# Nanobody design against a bacterial lactoylglutathione lyase family enzyme

A glutamate on a short helix stood out at the site, where framework and CDR3 side chains of the starting nanobody converged on it. The target was a bacterial enzyme of the catechol 2,3-dioxygenase-like lactoylglutathione lyase family. All structures here were modelled, and every binding outcome was predicted from them, not measured.

Target sequence: MIDHIGLTVADYARSRDFYARALEPLGYRMVMEVTLEETGGHYQGAGFGDRKPYFWIGSGGDGKAPTTPMHVAFVAQRRAAVDAFHAAALAAGARDNGAPGLRPEYHADYYGAFVIDPDGHNIEAVCHLPEDASR

Starting nanobody (VHH): EVQLVESGGGQVETGGSLRLSCQASGSISRYMFQAWFRQRPGKEREFVATILTKDGSTTYGSSVKGRFTISRDNAKSTVYLQMNSLKPEDTAVYYCYAIGWWDKSWGQGTQVTVSS

Folding the sequences together gives this model.
Amino acid sequence: MIDHIGLTVADYARSRDFYARALEPLGYRMVMEVTLEETGGHYQGAGFGDRKPYFWIGSGGDGKAPTTPMHVAFVAQRRAAVDAFHAAALAAGARDNGAPGLRPEYHADYYGAFVIDPDGHNIEAVCHLPEDASR
Amino acid sequence: EVQLVESGGGQVETGGSLRLSCQASGSISRYMFQAWFRQRPGKEREFVATILTKDGSTTYGSSVKGRFTISRDNAKSTVYLQMNSLKPEDTAVYYCYAIGWWDKSWGQGTQVTVSS
């Protein structure tokens, strides 16, 4: 199990607001924020999760380059949460990269949605549960 | 939870020096940043200095730049604040602060008093 992951983003405020909206349907919220004031201008960041910050975005005060585009998939407990993630992410300014739906080429119950975030990362939500368990 | 223990505070005359220490529980590598803050009488807590764990780079508040130096000793899990050319306006409670991936922690503070 991955304990946590962190991405360097180009525009901290834009990405913070994007992920706050996009991940909310999955039960994630910003649980920790680190300000430039707290770090003397070296770093600012936001940690998203349910109780602990499992997914970090941040930027340094020294102009470090954003993380090269990656693929990150979040587990959703319901298919409706996958749908809501996709809708919320698009409303927050993401590009569509795969509407919510079954991906039987992976396995029979694989229900996923994909968006491209402000920095070009392929962000997915996926539910592995059968439709009746995912209401 | 991280525990931070400051030491080295006390009284000193204007122009004098003090070195503060902050010992952290566990390895220093678990933190993204370590810092010193201070609270002067009747004022809000203010930034003094920070050091990044990854590369050791440092930043200072404008009122202390050139007089104070933050440093670290990874083997002892300790961060230091060397305070030179002290002024009465440096009188404050000094707090050690650490930012990790999971939490933020403050020390209990150590009093520094600079007499004229």

Numbering runs sequentially along each chain, not by an antibody scheme. That glutamate, target Glu38, formed a salt bridge with binder Lys104 and a hydrogen bond with binder Tyr97. Binder CDR1 and CDR2 lay against target His42 and Tyr43, while CDR3 reached target His4, Lys52, Pro53 and Trp56. Each variant changed the binder and was compared with the template, the best design up to that point.

Variant 1. Met32→Val + Phe33→Leu + Thr50→Asn was expected to hurt binding badly and was dropped. In the template, binder Met32 had rested on target Tyr43, Phe33 on target Thr39, His42 and Tyr43, and Thr50 on target His42. Smaller CDR1 side chains may have covered this ring-rich patch poorly, but the variant had no reliable pose to confirm it.

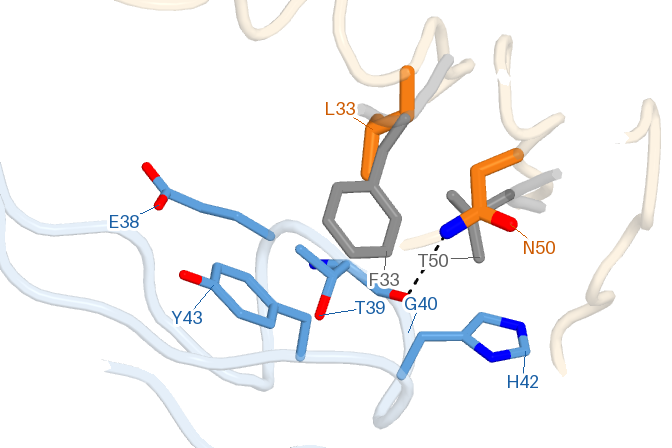
Phe33→Leu and Thr50→Asn near target Thr39, His42 and Tyr43, with old side chains gray, new ones orange and target residues blue. Only one of the repeated predictions is pictured each time, with dashes for its possible hydrogen bonds; a bond that most other predictions lack is treated as absent in the text.

Variant 2. Thr50→Asn + Ser57→Gly was expected to hurt, so the template stayed. Binder Thr50 had leaned on target His42, which binder Ser57 only grazed. The new complex could not be placed with confidence. Losing threonine's methyl group or loosening CDR2 with glycine could each have been responsible.

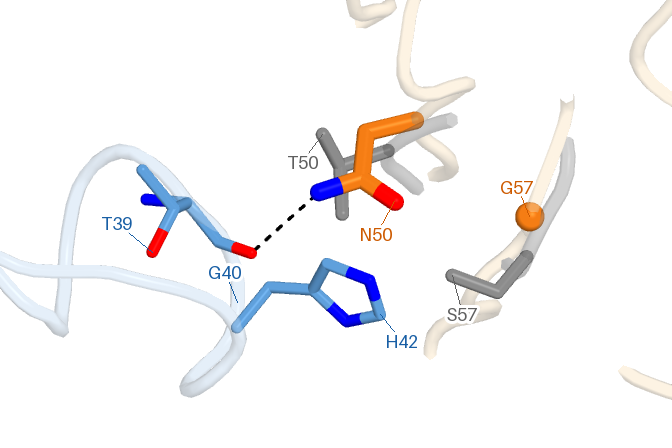
Thr50→Asn and Ser57→Gly beside target Thr39, Gly40 and His42.

Variant 3. Leu52→Phe + Ser57→Thr + Tyr97→Gln was expected to make little difference and was not kept. Binder residue 52 moved from target His42 to Tyr43, and binder Thr57 just brushed target Asp62. Binder Gln97 lacked the tyrosine's hydrogen bond to target Glu38. Elsewhere, binder Asp55 gained a salt bridge to target Lys64, while binder Ile99 left target Glu38. Gains and losses may have cancelled.

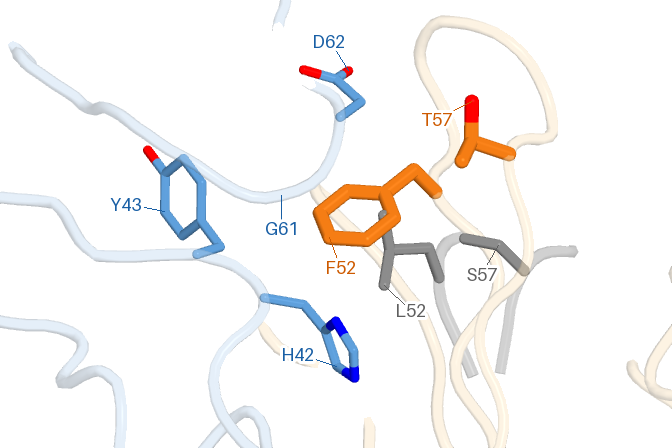
Leu52→Phe and Ser57→Thr near target His42, Tyr43 and Asp62.

Variant 4. Phe33→Gly + Lys54→Arg + Ser57→Thr was expected to hurt and was set aside. Glycine removed the binder ring that had covered target Thr39, His42 and Tyr43, and arginine preserved a positive charge that had sat close to target Lys64. The missing ring was a plausible cause, though no dependable pose emerged.

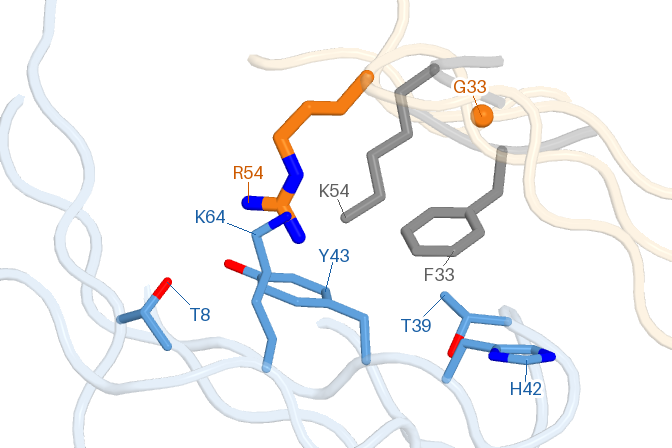
Phe33→Gly and Lys54→Arg with target Thr39, His42, Tyr43 and Lys64.

Variant 5. With Thr50→Lys + Ser57→Thr, binding was expected to suffer greatly, and the template stood. The variant's placement was uncertain. Since binder Thr57 had appeared in the neutral variant 3, suspicion fell on binder Lys50, a long, charged side chain where a compact one had met target His42.

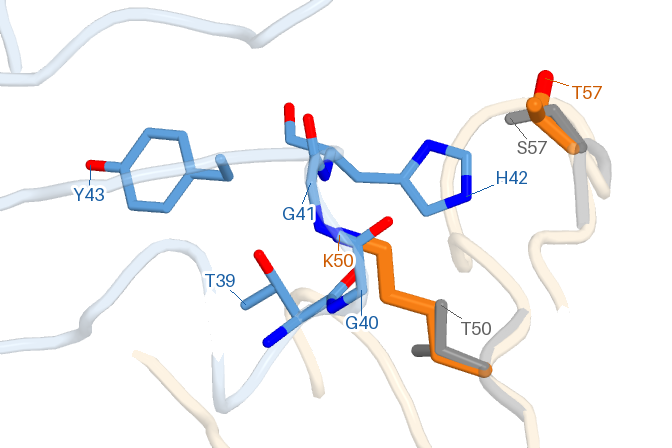
Thr50→Lys and Ser57→Thr, laid onto the template's pose, near target Thr39, His42 and Tyr43.

Variant 6. Phe33→Tyr + Lys54→Gly + Gly100→Leu was expected to hurt severely and was discarded. Binder Gly100 had lain at the fringe of target Met32, and leucine there may have crowded or reshaped CDR3. The added hydroxyl at binder position 33 may also have fitted poorly. Removing the positive charge near target Lys64 did not rescue the combination, and without a credible pose the cause remained open.

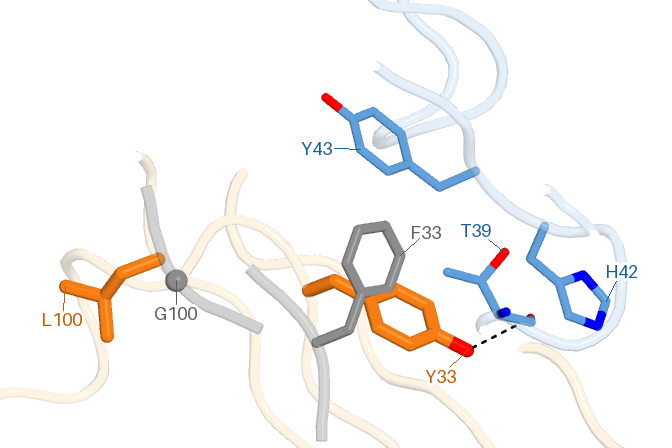
Phe33→Tyr and Gly100→Leu with target Thr39, His42 and Tyr43.

Variant 7. Met32→Arg + Leu52→Phe + Asp55→Thr was expected to help, and it became the template. Binder Arg32 kept methionine's contact with target Tyr43 and added a hydrogen bond to it. Binder Phe52 reached target Asp62 as well as His42. Binder Thr55 touched and hydrogen-bonded to target Asp62, where the aspartate had had no stable partner. A neutral hydroxyl plausibly suited this acidic neighbour better than another carboxylate, though no change could be credited alone.

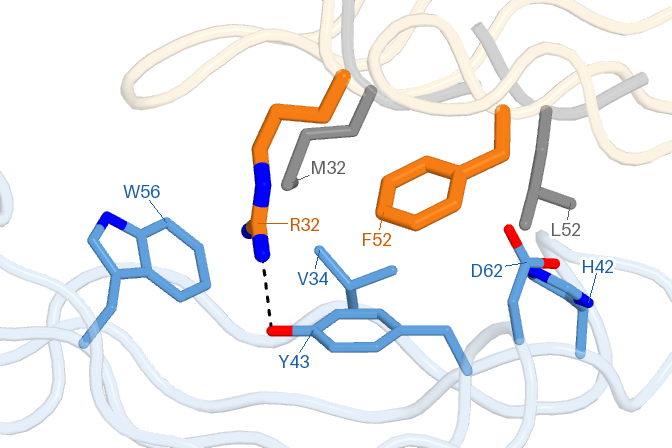
Met32→Arg and Leu52→Phe among target His42, Tyr43, Trp56 and Asp62.

Variant 8. Thr59→Ser + Trp101→Ile was expected to hurt, leaving variant 7 as the template. Binder Trp101 had lain against target His4 and Trp56, with a backbone hydrogen bond to the latter. Isoleucine retained only target His4. Binder Ser59 actually met target His42 more fully than threonine had, so the loss of the broad indole ring seemed the likelier cause.

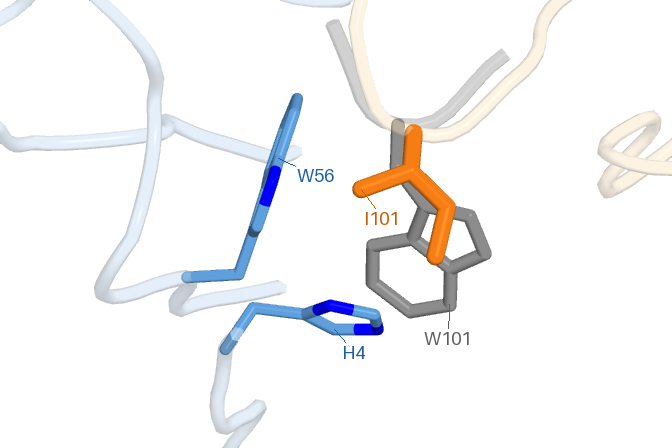
Trp101→Ile beside target His4 and Trp56.

Variant 9. Lys54→Glu + Ser57→Val + Trp102→Tyr was expected to help, and all three changes were carried forward. Binder Glu54 turned a like-charge pairing with target Lys64 into a salt bridge. Binder Val57 exchanged serine's hydrogen bond to target Asp62 for close packing, while binder Thr55 now bonded to that residue's backbone. Binder Tyr102 kept tryptophan's contacts with target Lys52 and Pro53 and added hydrogen bonds to target Asp3, His4 and Lys52. The charge reversal and the new hydroxyl were both plausible contributors.

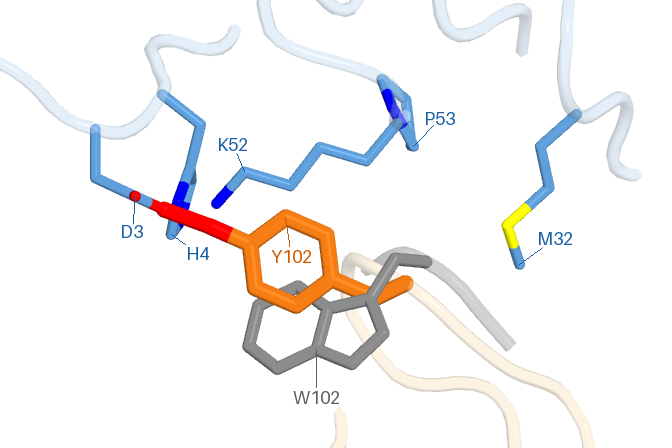
Trp102→Tyr among target Asp3, His4, Lys52 and Pro53.

Variant 10. Thr55→Ser + Tyr97→Ala + Asp103→Glu was expected to hurt and was not adopted. Binder Thr55 had nestled against target Asp62, Gly63 and Lys64, but serine only skimmed Asp62 and lost the backbone bond, suggesting that the methyl group helped seat the hydroxyl. Binder Ala97 fell short of target Glu38. Binder residue 103 stayed marginal to target Met32.

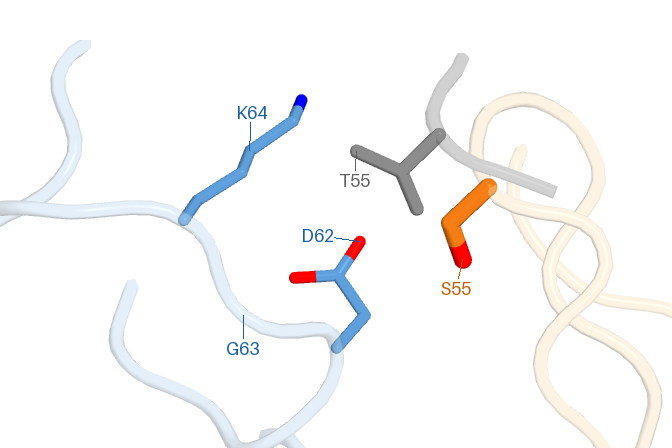
Thr55→Ser beside target Asp62, Gly63 and Lys64.

Variant 11. Arg32→Leu + Thr59→Leu + Tyr97→Asn was expected to hurt substantially, and variant 9 remained the template. Binder Leu32 gave up arginine's hydrogen bond to target Tyr43 and its contact with target Trp56. Binder Asn97 hardly reached target Glu38. Binder Leu59 extended from target His42 to Gly61, apparently too small a gain to offset those losses.

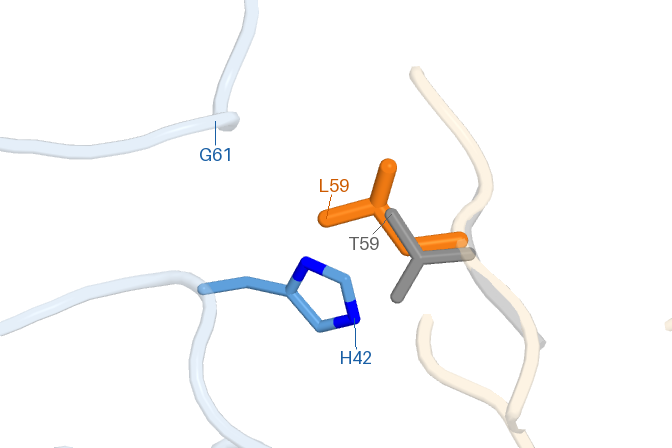
Thr59→Leu near target His42 and Gly61.

Variant 12. Phe33→Leu + Lys104→Ser was expected to hurt, so neither change was retained. Binder Lys104 had run along target Met32, hydrogen-bonded to the backbone of target Glu33 and paired with target Glu38. Serine, short and uncharged, kept only a faint touch on target Met32. Binder Leu33 also drew back from target Thr39, so the cost may have been shared.

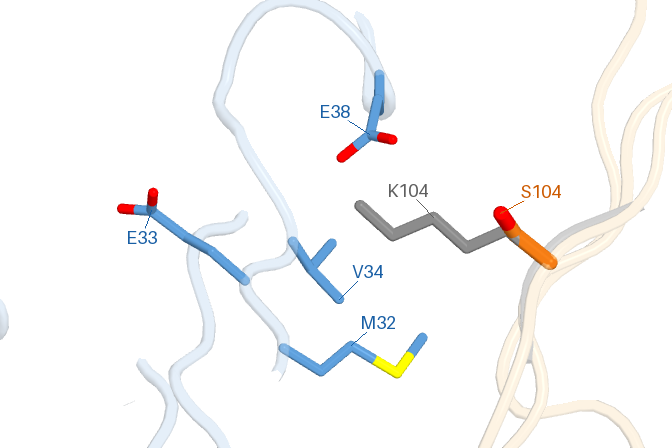
Lys104→Ser with target Met32, Glu33 and Glu38.

Variant 13. Phe52→His + Tyr97→Pro + Tyr102→Trp was expected to hurt and was dropped. The nanobody adopted a different pose, with binder Trp102 against target Gly6, Leu7 and Trp56 to Gly58, away from the tyrosine's polar partners. Binder His52 lost target Tyr43 and Asp62, and binder Pro97 lost target Glu38. Proline may have disturbed the strand leading into CDR3, but the shift made individual effects hard to separate.

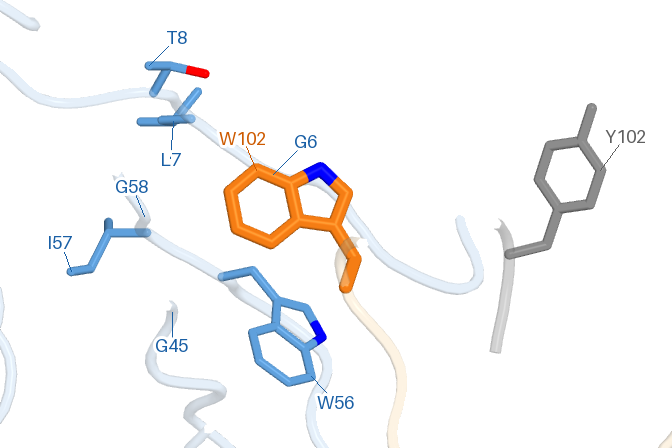
Tyr102→Trp, with the old binder laid onto the new pose, near target Gly6, Leu7, Trp56 and Ile57.

Variant 14. Tyr31→Ile + Tyr97→Phe was expected to help, and the pair entered the template. Binder residue 31 made no lasting target contact before or after. Binder Phe97 still lay against target Glu38 but could no longer hydrogen-bond to it. The contacts did not explain the gain, though they suggested that the hydroxyl was dispensable.

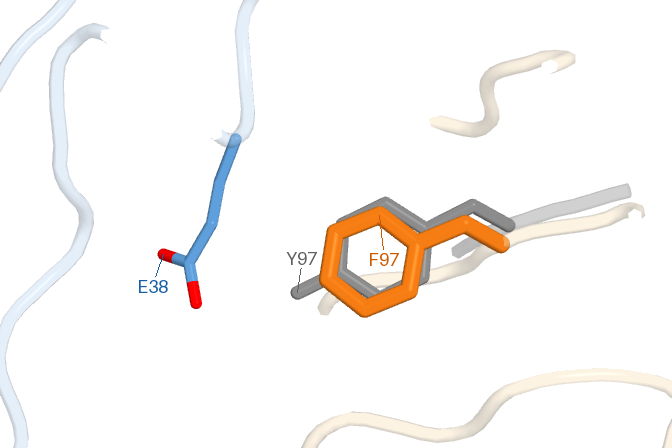
Tyr97→Phe beside target Glu38.

Variant 15. Thr59→Met + Phe97→Tyr + Lys104→Arg was expected to hurt, and variant 14 stayed in place. Binder Tyr97 restored the hydrogen bond to target Glu38, and binder Met59 added target Gly61 to its His42 contact. Binder Arg104 kept lysine's salt bridge and backbone bond but no longer packed closely against target Glu38. That small loss did not clearly account for the outcome, and the extra contacts brought no net predicted benefit.

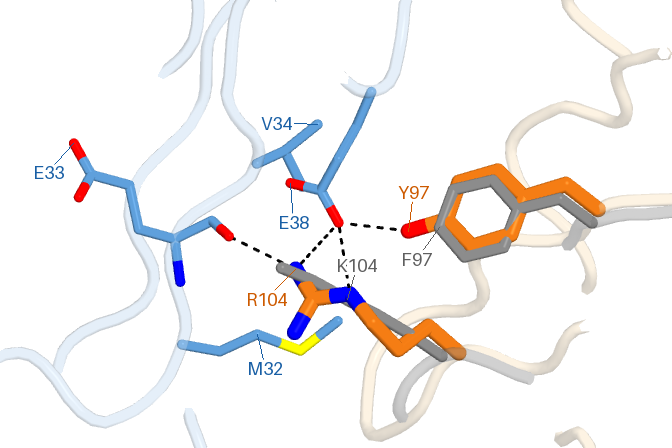
Lys104→Arg and Phe97→Tyr with target Met32, Glu33 and Glu38.

Variant 16. With Thr50→Gln + Thr55→Leu + Phe97→Ile, binding was expected to weaken, and the template was kept. Binder Gln50 gained a hydrogen bond to the backbone of target Thr39, which threonine had only grazed. However, binder Leu55 had no hydroxyl for the backbone of target Asp62 and touched only Gly63 and Lys64, while binder Ile97 lost target Glu38. These losses probably outweighed the new bond.

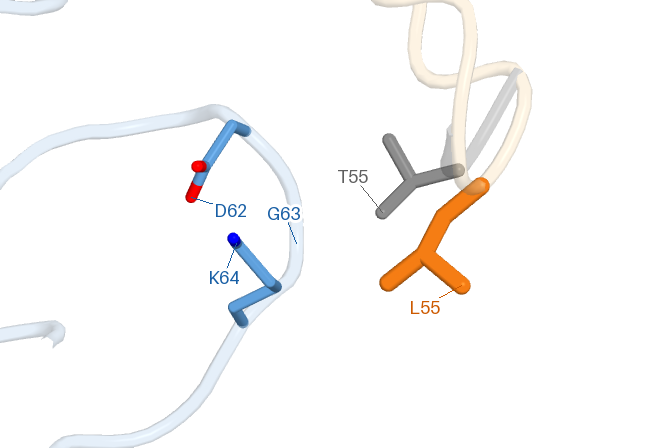
Thr55→Leu beside target Asp62, Gly63 and Lys64.

Variant 17. Phe52→Arg + Trp101→Met + Tyr102→Leu was expected to hurt heavily and was discarded. Binder Phe52 had spanned target Tyr43, Gly61 and Asp62. Arginine instead brought positive charge near target Lys64, and binder Thr55 and Val57 came away from target Asp62. Binder Met101 still touched target His4 and Trp56 but lost the backbone bond, and binder Leu102 could not hydrogen-bond to target Asp3 or His4. Both CDR2 and CDR3 appeared to have loosened.

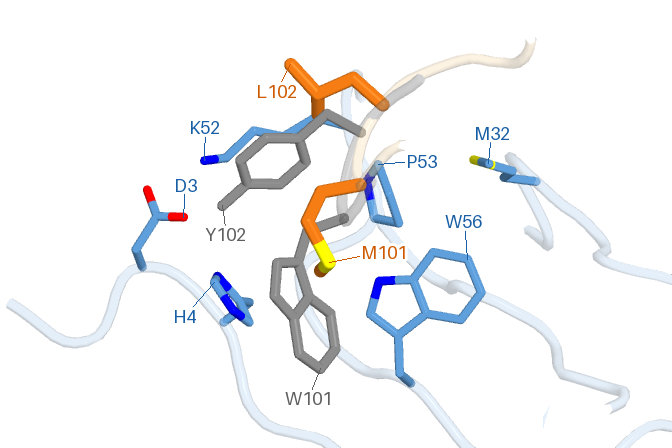
Tyr102→Leu and Trp101→Met among target Asp3, His4, Lys52, Pro53 and Trp56.

The best design overall was variant 14, which carried Tyr31→Ile + Met32→Arg + Leu52→Phe + Lys54→Glu + Asp55→Thr + Ser57→Val + Tyr97→Phe + Trp102→Tyr. It was predicted to bind far better than the starting nanobody, with moderate confidence in the modelled interface.

Final sequence: EVQLVESGGGQVETGGSLRLSCQASGSISRIRFQAWFRQRPGKEREFVATIFTETGVTTYGSSVKGRFTISRDNAKSTVYLQMNSLKPEDTAVYYCFAIGWYDKSWGQGTQVTVSS

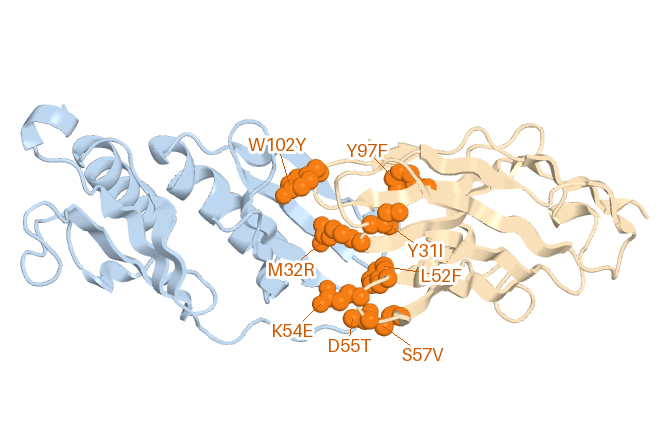
The final complex, with the target pale blue, the binder pale orange and side chains that differ from the start as orange spheres.

Because changes came in groups, the preferences at single positions were inferences. Around the target's helix, the predictions favored binder Lys104 for its salt bridge to target Glu38, an aromatic ring at binder 97, and Phe33 against target Val34 and Thr39. Binder Phe37, Phe47 and Ile99, never varied, completed that nonpolar surround. Elsewhere in CDR3, they favored Trp101 against target His4 and Trp56, and Tyr102 with its hydroxyl available to target Asp3 and His4.

Toward target Tyr43 and the Gly61 to Lys64 loop, the predictions favored a long hydrogen-bond donor at binder 32 (Arg), a nonpolar ring at 52 (Phe), an acid at 54 to meet target Lys64, and compact branched residues at 55 (Thr, for its backbone bond) and 57 (Val). They weighed against positive charge near target Lys64 and against removing the binder's rings at 33, 101 and 102 or shortening Lys104. Every variant that replaced binder Thr50 or Thr59 was also expected to bind less well, even when it added contacts.